Designing a minibinder against a Bacillaceae MBL fold metallo-hydrolase

A phenylalanine on one strand of the target, an MBL fold metallo-hydrolase from Bacillaceae, lies amid leucines, isoleucines and valines, beside a glycine-rich loop. A 73-residue minibinder covers this site. All structures and effects described here come from computation, not experiment.

Target sequence: MELVLPSHTFNNEITLQGTKLSAKLFTLGGGHSYCDAMLYIPDEKVIFMGDLLFVNCHPTFFEESDPVKWSSILKKVERLEIDVSVPGHGPTGTKEDISKIINYISELTSIAEKSNQNEDIEIPEIYKDWSSPEIYQQNIERLRALLTN

Starting binder: SASDLKNNSIEKADDGSFIIEVNGKKYKLYPRSGAVAEIDDDGKLTPLSSSADDVSGYSFDPDGSIIFDAVNR

Modelled complex:
């Protein structure tokens, strides 16, 4: 049995087989880093996402990050049957937390495209309780740099 | 050959964690807390991450290695 996303078969995957369950360790390429992988356990509806997922904290963006690809990966993962999503940083989440990172990338991309100088950008209320709030402005600046290349 | 020496497996432990083996490395993954630990040949656990913020991020490589990425906070 293969891990199924609509219309696609995963590349670069390893099947883990057990007595009563199986899992897929797979990558869809980079996103946060050059090659981020995830472990999906369909019988349990659990996915371990590493730093492709941050829960209740501001995600980090590095020079090697690809925010467009990152969002695309998360949208594909969102289609899986998921009750539990385990992030690289923050508390264990649900499928809703995947959507929150998709929205975060989208919103900061819009801000980076619109506010290229002279604006102080306040953290939106929806992120006010996320940890590492000091990196919010840095994320906008990083995305501005990543998106102009 | 490498797959014969590396038993790519997963089992659910009594405590609700998953014990996986990938390419000769063993890990214990705790879905509720988010903790990840490496299991050495003696069965000892070395924590690699926790769900608590600010510890260290982790990622899986496609070969099943878990990388403690100090840059991925």
């Amino acid at each position: 049995m293969e891990l199924v996303l609509p219309s696609h078969t995963f590349n670069n995957e390893i099947t883990l087989q057990g007595t009563k369950l199986s899992a897929k360790l797979f990558t869809l390429g980079g996103g946060h880093s050059y090659c981020d992988a995830m472990l999906y356990i369909p019988d349990e509806k659990v996915i371990f996402m590493g730093d492709l997922l941050f829960v209740n904290c501001h995600p980090t963006f590095f020079e090697e990050s690809d925010p467009v690809k990152w969002s695309s990966i998360l949208k594909k993962v969102e289609r899986l049957e998921i009750d539990v999503s385990v992030p690289g940083h923050g508390p264990t989440g649900t499928k809703e937390d995947i959507s929150k990172i998709i929205n975060y990338i989208s919103e900061l991309t819009s801000i980076a495209e619109k506010s290229n100088q002279n604006e102080d950008i306040e953290i939106p209320e929806i992120y006010k309780d996320w940890s590492s709030p000091e990196i919010y402005q840095q994320n906008i600046e990083r995305l501005r740099a990543l998106l102009t290349n | 050959s490498a797959s014969d020496l590396k038993n790519n497996s997963i089992e659910k432990a009594d405590d609700g964690s998953f014990i996986i083996e990938v390419n000769g490395k063993k890990y214990k993954l705790y879905p509720r807390s988010g903790a990840v630990a490496e299991i050495d040949d003696d069965g000892k656990l070395t924590p690699l991450s926790s769900s608590a913020d600010d510890v260290s991020g982790y990622s899986f490589d496609p070969d099943g290695s878990i990388i403690f990425d100090a840059v991925n906070r």

At the outset, binder Phe18, Leu29, Pro31 and Phe60 surround that phenylalanine, target Phe48. Each variant carries mutations in the binder and is compared with the parent, the best design up to that point.

For the p.Asp54Lys and p.Ser56Tyr variant, predicted affinity relative to the parent stays level. Asp54 has no stable contact, and its lysine replacement only grazes target His89. Tyr56, like the serine, merely brushes target Gly88. The parent stays.

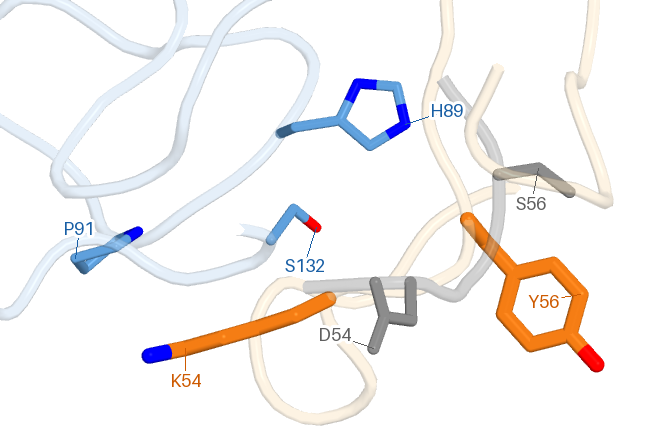
The p.Ser56Tyr and p.Asp54Lys mutations near target His89 and Pro91, with old side chains gray, new ones orange and target residues blue. These views use one predicted model apiece and draw its polar contacts as dashes; the discussion ignores those that don't recur across predictions.

Judged against the parent, p.Leu29Tyr with p.Gly64Tyr confers diminished predicted binding. The binder adopts a different pose, in which position 29 leaves target Phe48 for Leu25, Ala37 and Leu39. Position 64 exchanges one glancing contact for another. The added bulk may not fit the original arrangement, and neither mutation is kept.

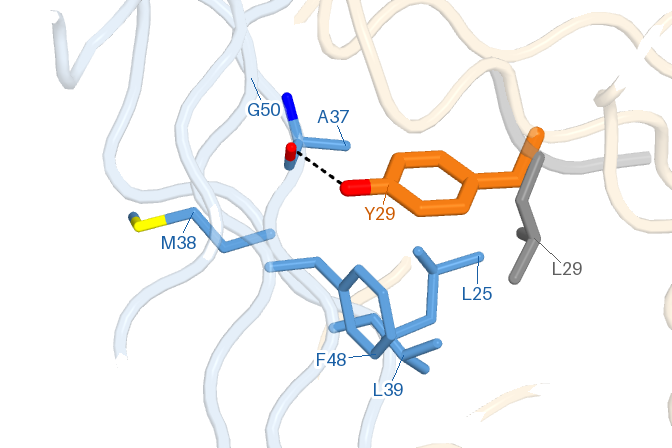
The p.Leu29Tyr mutation near target Leu25, Ala37, Leu39 and Phe48, with the old binder laid onto the new pose.

The sequence containing p.Gly34Asn, p.Ser49Tyr and p.Ser59Thr is predicted to bind more tightly. Where glycine hardly reached the target, Asn34 rests on target Val86 and hydrogen-bonds to the backbone of Pro87 and Gly90. Tyr49 bonds to the target's Gly88 backbone, whereas the serine had no lasting contact. Position 59, formerly skimming target Asp36, now fits against Gly50 and Asp51 and bonds to the latter's backbone. Satisfying exposed loop backbone plausibly helps, though no mutation can be credited alone. This becomes the parent.

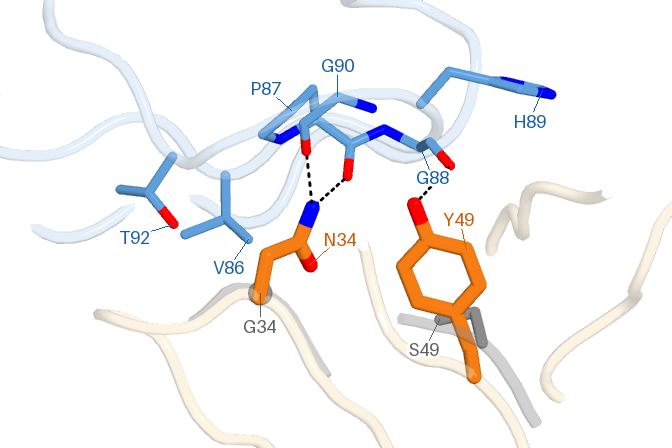
The p.Gly34Asn and p.Ser49Tyr mutations beside the target segment from Val86 to Thr92.

The predicted effect of p.Asn8Tyr with p.Phe18Tyr on binding is neutral. Tyr8 still lies against target Ile14 and Leu16 but loses the backbone hydrogen bond to Gln17. Tyr18 keeps the phenylalanine's contacts with target Leu21, Ile41, Glu44, Val46 and Phe48, and adds a hydrogen bond to Glu44. Gain and loss may cancel, and the parent stands.

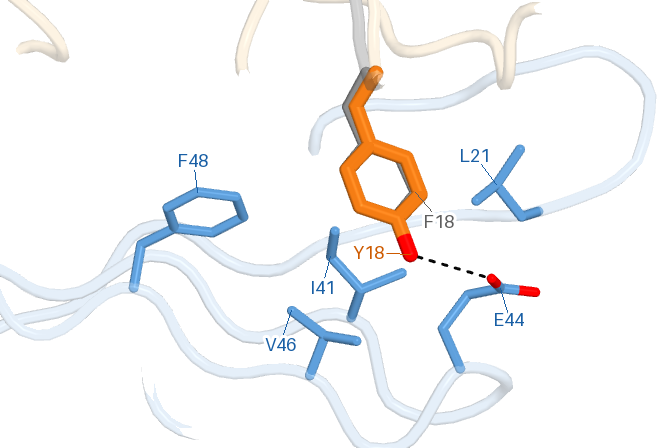
The p.Phe18Tyr mutation among target Leu21, Ile41, Glu44, Val46 and Phe48.

For the p.Ile10Asn and p.Phe60Trp variant, predicted affinity falls sharply, and no reliable pose emerges. In the parent, Ile10 nestles among target Leu16, Leu21, Ala23 and Ile41, while Phe60 covers target Leu25, Ala37 and Phe48. A polar amide may suit the first patch poorly, and a larger ring may crowd the second. Both are dropped.

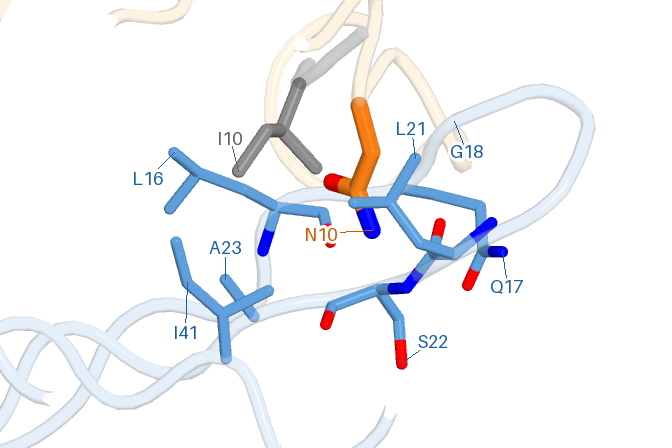
The p.Ile10Asn mutation near target Leu16, Leu21 and Ile41, with the variant laid onto the parent's pose.

Against the parent, p.Glu11Asp, p.Tyr49Trp and p.Phe60Glu together confer weaker modelled binding. The pose shifts and none of the new residues holds a contact. Gone are Glu11's hydrogen bonds to target Thr19, Tyr49's bond to target Gly88, and Phe60's packing and backbone pairing with target Ala37. A carboxylate is probably a poor substitute on that nonpolar surface. The parent remains.

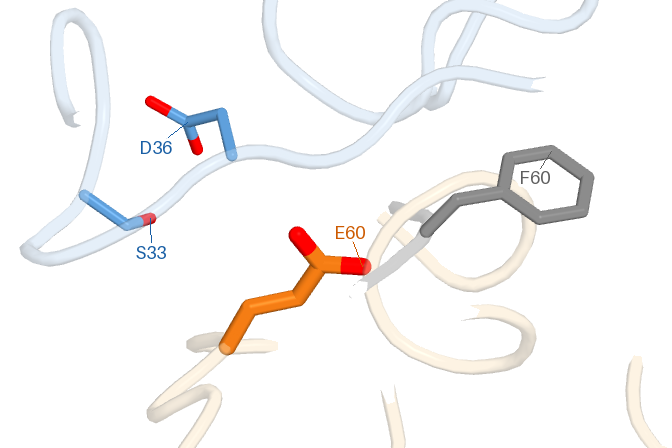
The p.Phe60Glu mutation with target Ser33 and Asp36, the old binder laid onto the new pose.

The sequence containing p.Asn8Ile, p.Arg32Asp and p.Gly57Asp is expected to bind far more loosely. It has no trustworthy pose and is discarded. The original residues all hydrogen-bond through their backbones, to target Gln17, Thr92 and His89 respectively. Those contacts do not identify the cause, though the added negative charge may be unwelcome near target Asp51.

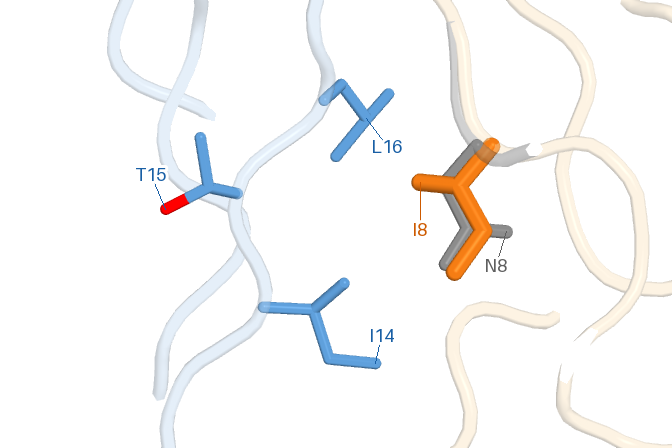
The p.Asn8Ile mutation beside target Ile14, Thr15 and Leu16.

The computed effect of p.Leu29His with p.Asn34Asp is strongly negative, again without a dependable pose. Histidine brings polarity where Leu29 meets target Phe48. Aspartate has asparagine's shape but lacks its hydrogen-bond donor, so it probably cannot serve the backbone carbonyls of target Pro87 and Gly90. The parent is retained.

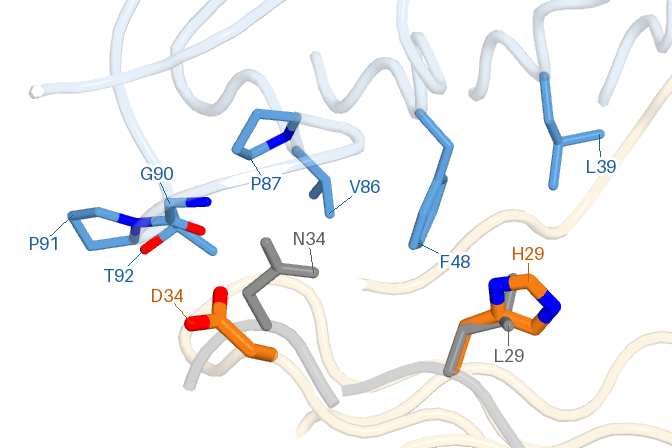
The p.Asn34Asp and p.Leu29His mutations near target Phe48, Val86, Pro87 and Gly90.

For the p.Asp61Lys and p.Asp69Tyr variant, predicted affinity rises. Asp61 only skims target Leu25 and Ala37, whereas Lys61 hydrogen-bonds to target Ser33. Tyr69 gives up the aspartate's bond to target His89 and just grazes His89 and Asp51. Removing negative charge near target Asp36 and Asp51 may matter as much as the new bond. Both mutations pass into the new parent.

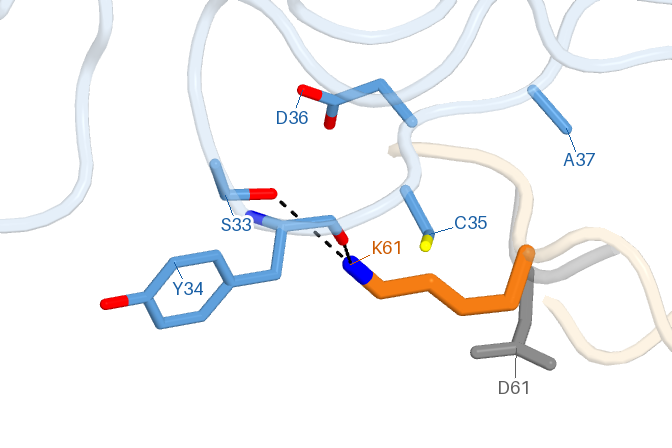
The p.Asp61Lys mutation beside target residues Ser33 to Ala37.

Judged against this parent, p.Ser33Thr with p.Ser51Ala confers no change in predicted binding. Before and after, binder position 33 only brushes target Thr92, and binder position 51 target Gly90 and Pro91. Binder Arg32 loses its backbone bond to target Thr92 at no evident cost. Neither mutation is adopted.

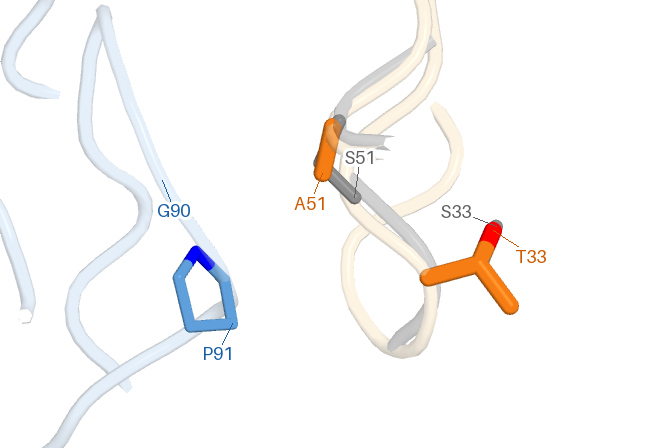
The p.Ser51Ala and p.Ser33Thr mutations with target Gly90 and Pro91.

The sequence containing p.Gly57Arg, p.Thr59Ser and p.Lys61Tyr is predicted to bind more loosely. Arg57 gains packing and a hydrogen bond at target His89, which the glycine only skirts. However, Ser59 loses threonine's hold on target Gly50 and Asp51, and Tyr61 loses the bond to target Ser33. The losses apparently outweigh the gain, so the parent stays.

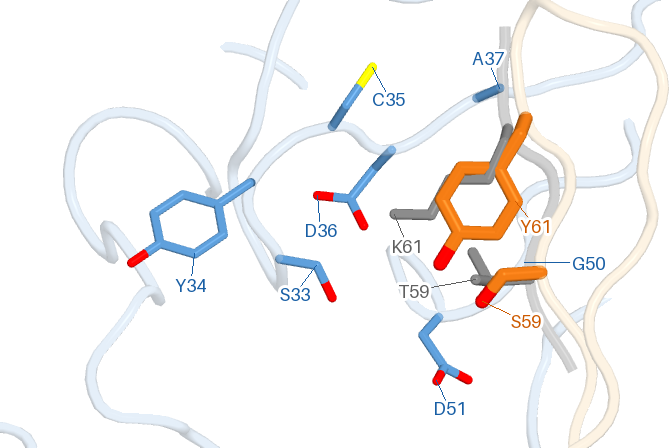
The p.Lys61Tyr and p.Thr59Ser mutations near target Ser33, Asp36, Gly50 and Asp51.

The modelled effect of p.Phe18Met, p.Asp63Met and p.Tyr69Val is strongly negative. Met18 still reaches target Ile41 and Glu44 but no longer Leu21, Val46 or Phe48. Positions 63 and 69 lose their faint contacts, and binder Thr59 releases target Gly50 and Asp51. Since tyrosine at 18 was tolerated, losing the aromatic ring is a plausible cause. The variant is set aside.

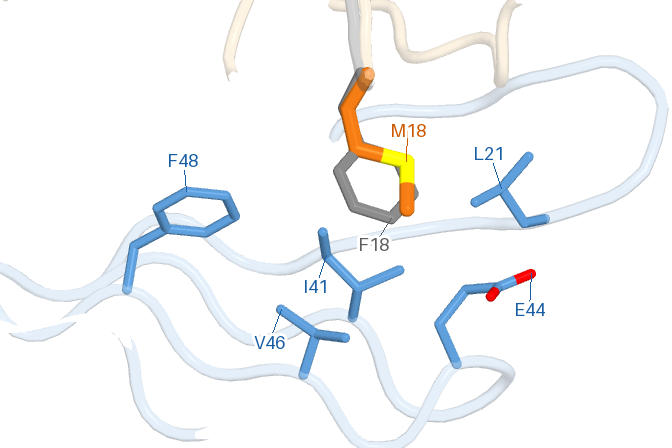
The p.Phe18Met mutation among target Leu21, Ile41, Glu44, Val46 and Phe48.

For the p.Arg32Lys and p.Phe68Ala variant, predicted affinity stays level. Lys32 keeps the charge but trades the backbone bond to target Thr92 for a light touch. Neither residue at 68 engages the target, and binder Tyr69 gains a bond to target Asp51. The parent is unchanged.

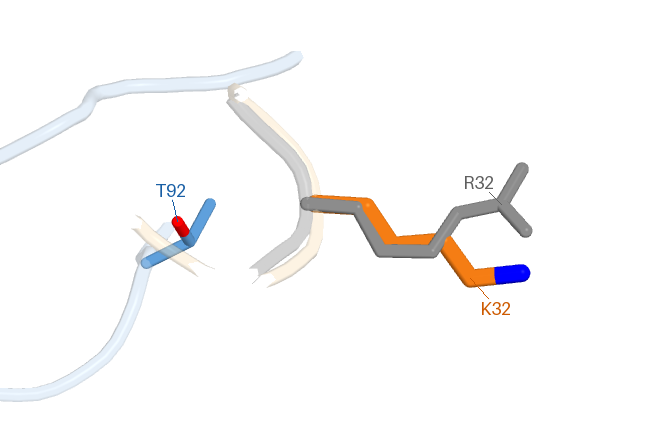
The p.Arg32Lys mutation beside target Thr92.

Compared with the parent, p.Ile10Val with p.Ile20Lys confers greatly diminished predicted binding, and no credible pose is found. Valine shortens the side chain that fills the patch around target Leu21. Lysine puts a charge where Ile20 lies against target Leu16 and Leu39, likely the harsher change, though the two are not separated. Neither is kept.

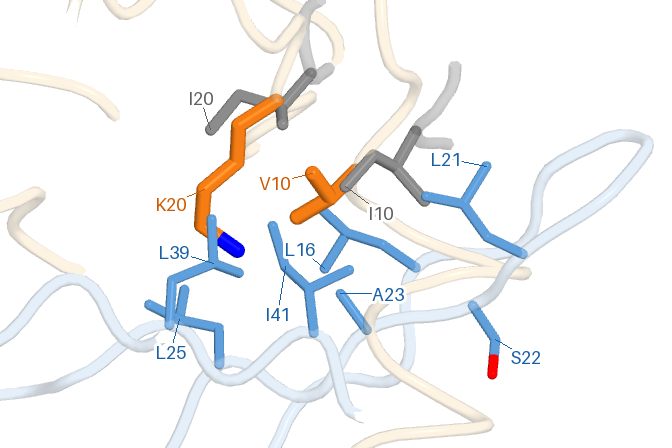
The p.Ile10Val and p.Ile20Lys mutations near target Leu16, Leu21 and Leu39, with the variant laid onto the parent's pose.

The sequence containing p.Ser56Tyr and p.Phe68Ala is predicted to bind with unchanged tightness. Tyr56 makes a backbone hydrogen bond to target His89, which the serine only brushes, and position 68 again stays clear of the target. Each mutation has now appeared in two level variants, suggesting tolerant positions. The parent holds.

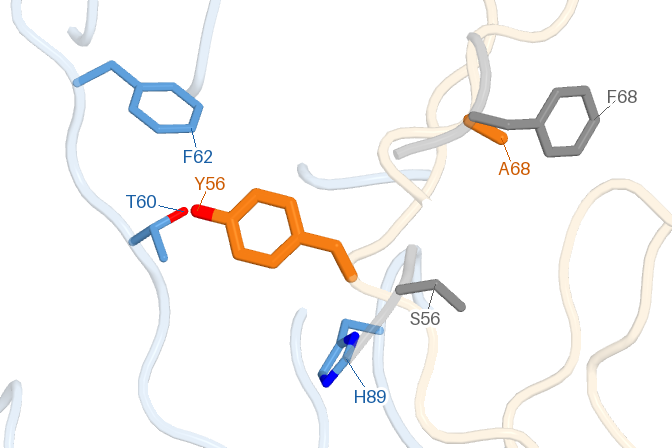
The p.Ser56Tyr and p.Phe68Ala mutations with target Thr60, Phe62 and His89.

The predicted effect of p.Asn34Met, p.Thr59Tyr and p.Phe60Ala is strongly negative. The pose shifts. Met34 touches target Val86 and Pro87 but loses asparagine's hydrogen bonds. Tyr59 leaves target Gly50 and Asp51 for Ser33, Cys35 and Asp36. Ala60 scarcely reaches target Ala37, probably leaving the ring's space unfilled. These mutations are not carried forward.

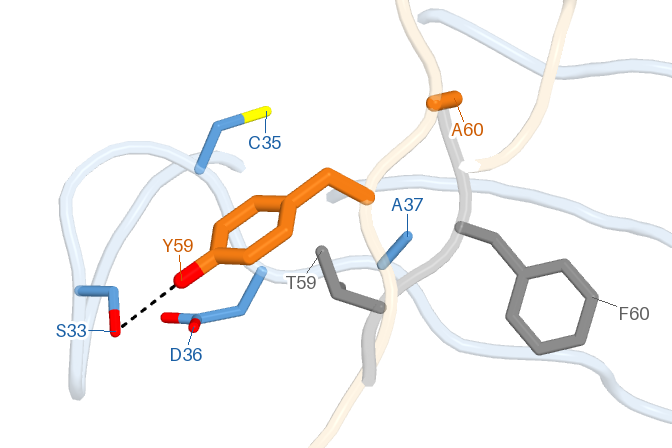
The p.Thr59Tyr and p.Phe60Ala mutations near target Ser33, Cys35, Asp36 and Ala37, with the old binder laid onto the new pose.

The best design therefore carries p.Gly34Asn, p.Ser49Tyr, p.Ser59Thr, p.Asp61Lys and p.Asp69Tyr. It is predicted to bind better than the starting binder, with a confidently modelled interface.

Final binder: SASDLKNNSIEKADDGSFIIEVNGKKYKLYPRSNAVAEIDDDGKLTPLYSSADDVSGYTFKPDGSIIFYAVNR

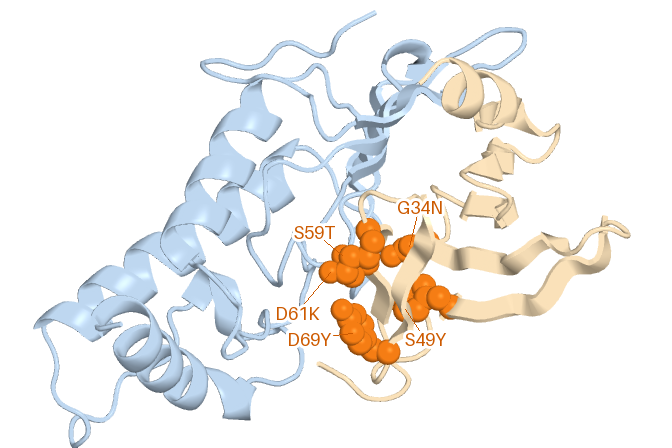
The final complex, with the target pale blue, the binder pale orange and side chains that differ from the start as orange spheres.

The predictions favor a binder that covers the target's nonpolar strands with Ile10, Ile20, Leu29, Phe60 and an aromatic ring at 18, and pairs its backbone with target Gln17 and Ala37. Around that core, they favor Asn34 donating hydrogen bonds to the target's Pro87 to Gly90 loop, compact Thr59 against target Gly50 and Asp51, Lys61 reaching target Ser33, and Glu11 reaching target Thr19. Binder Tyr49 and Tyr69 accompany the gains but show no firm contact in the final model, while positions 56 and 68 appear forgiving. The predictions disfavor charge in the core, replacing its side chains with much smaller or bulkier ones, and new acidic residues facing the target's loops. Because mutations came in groups, each single-position preference remains an inference.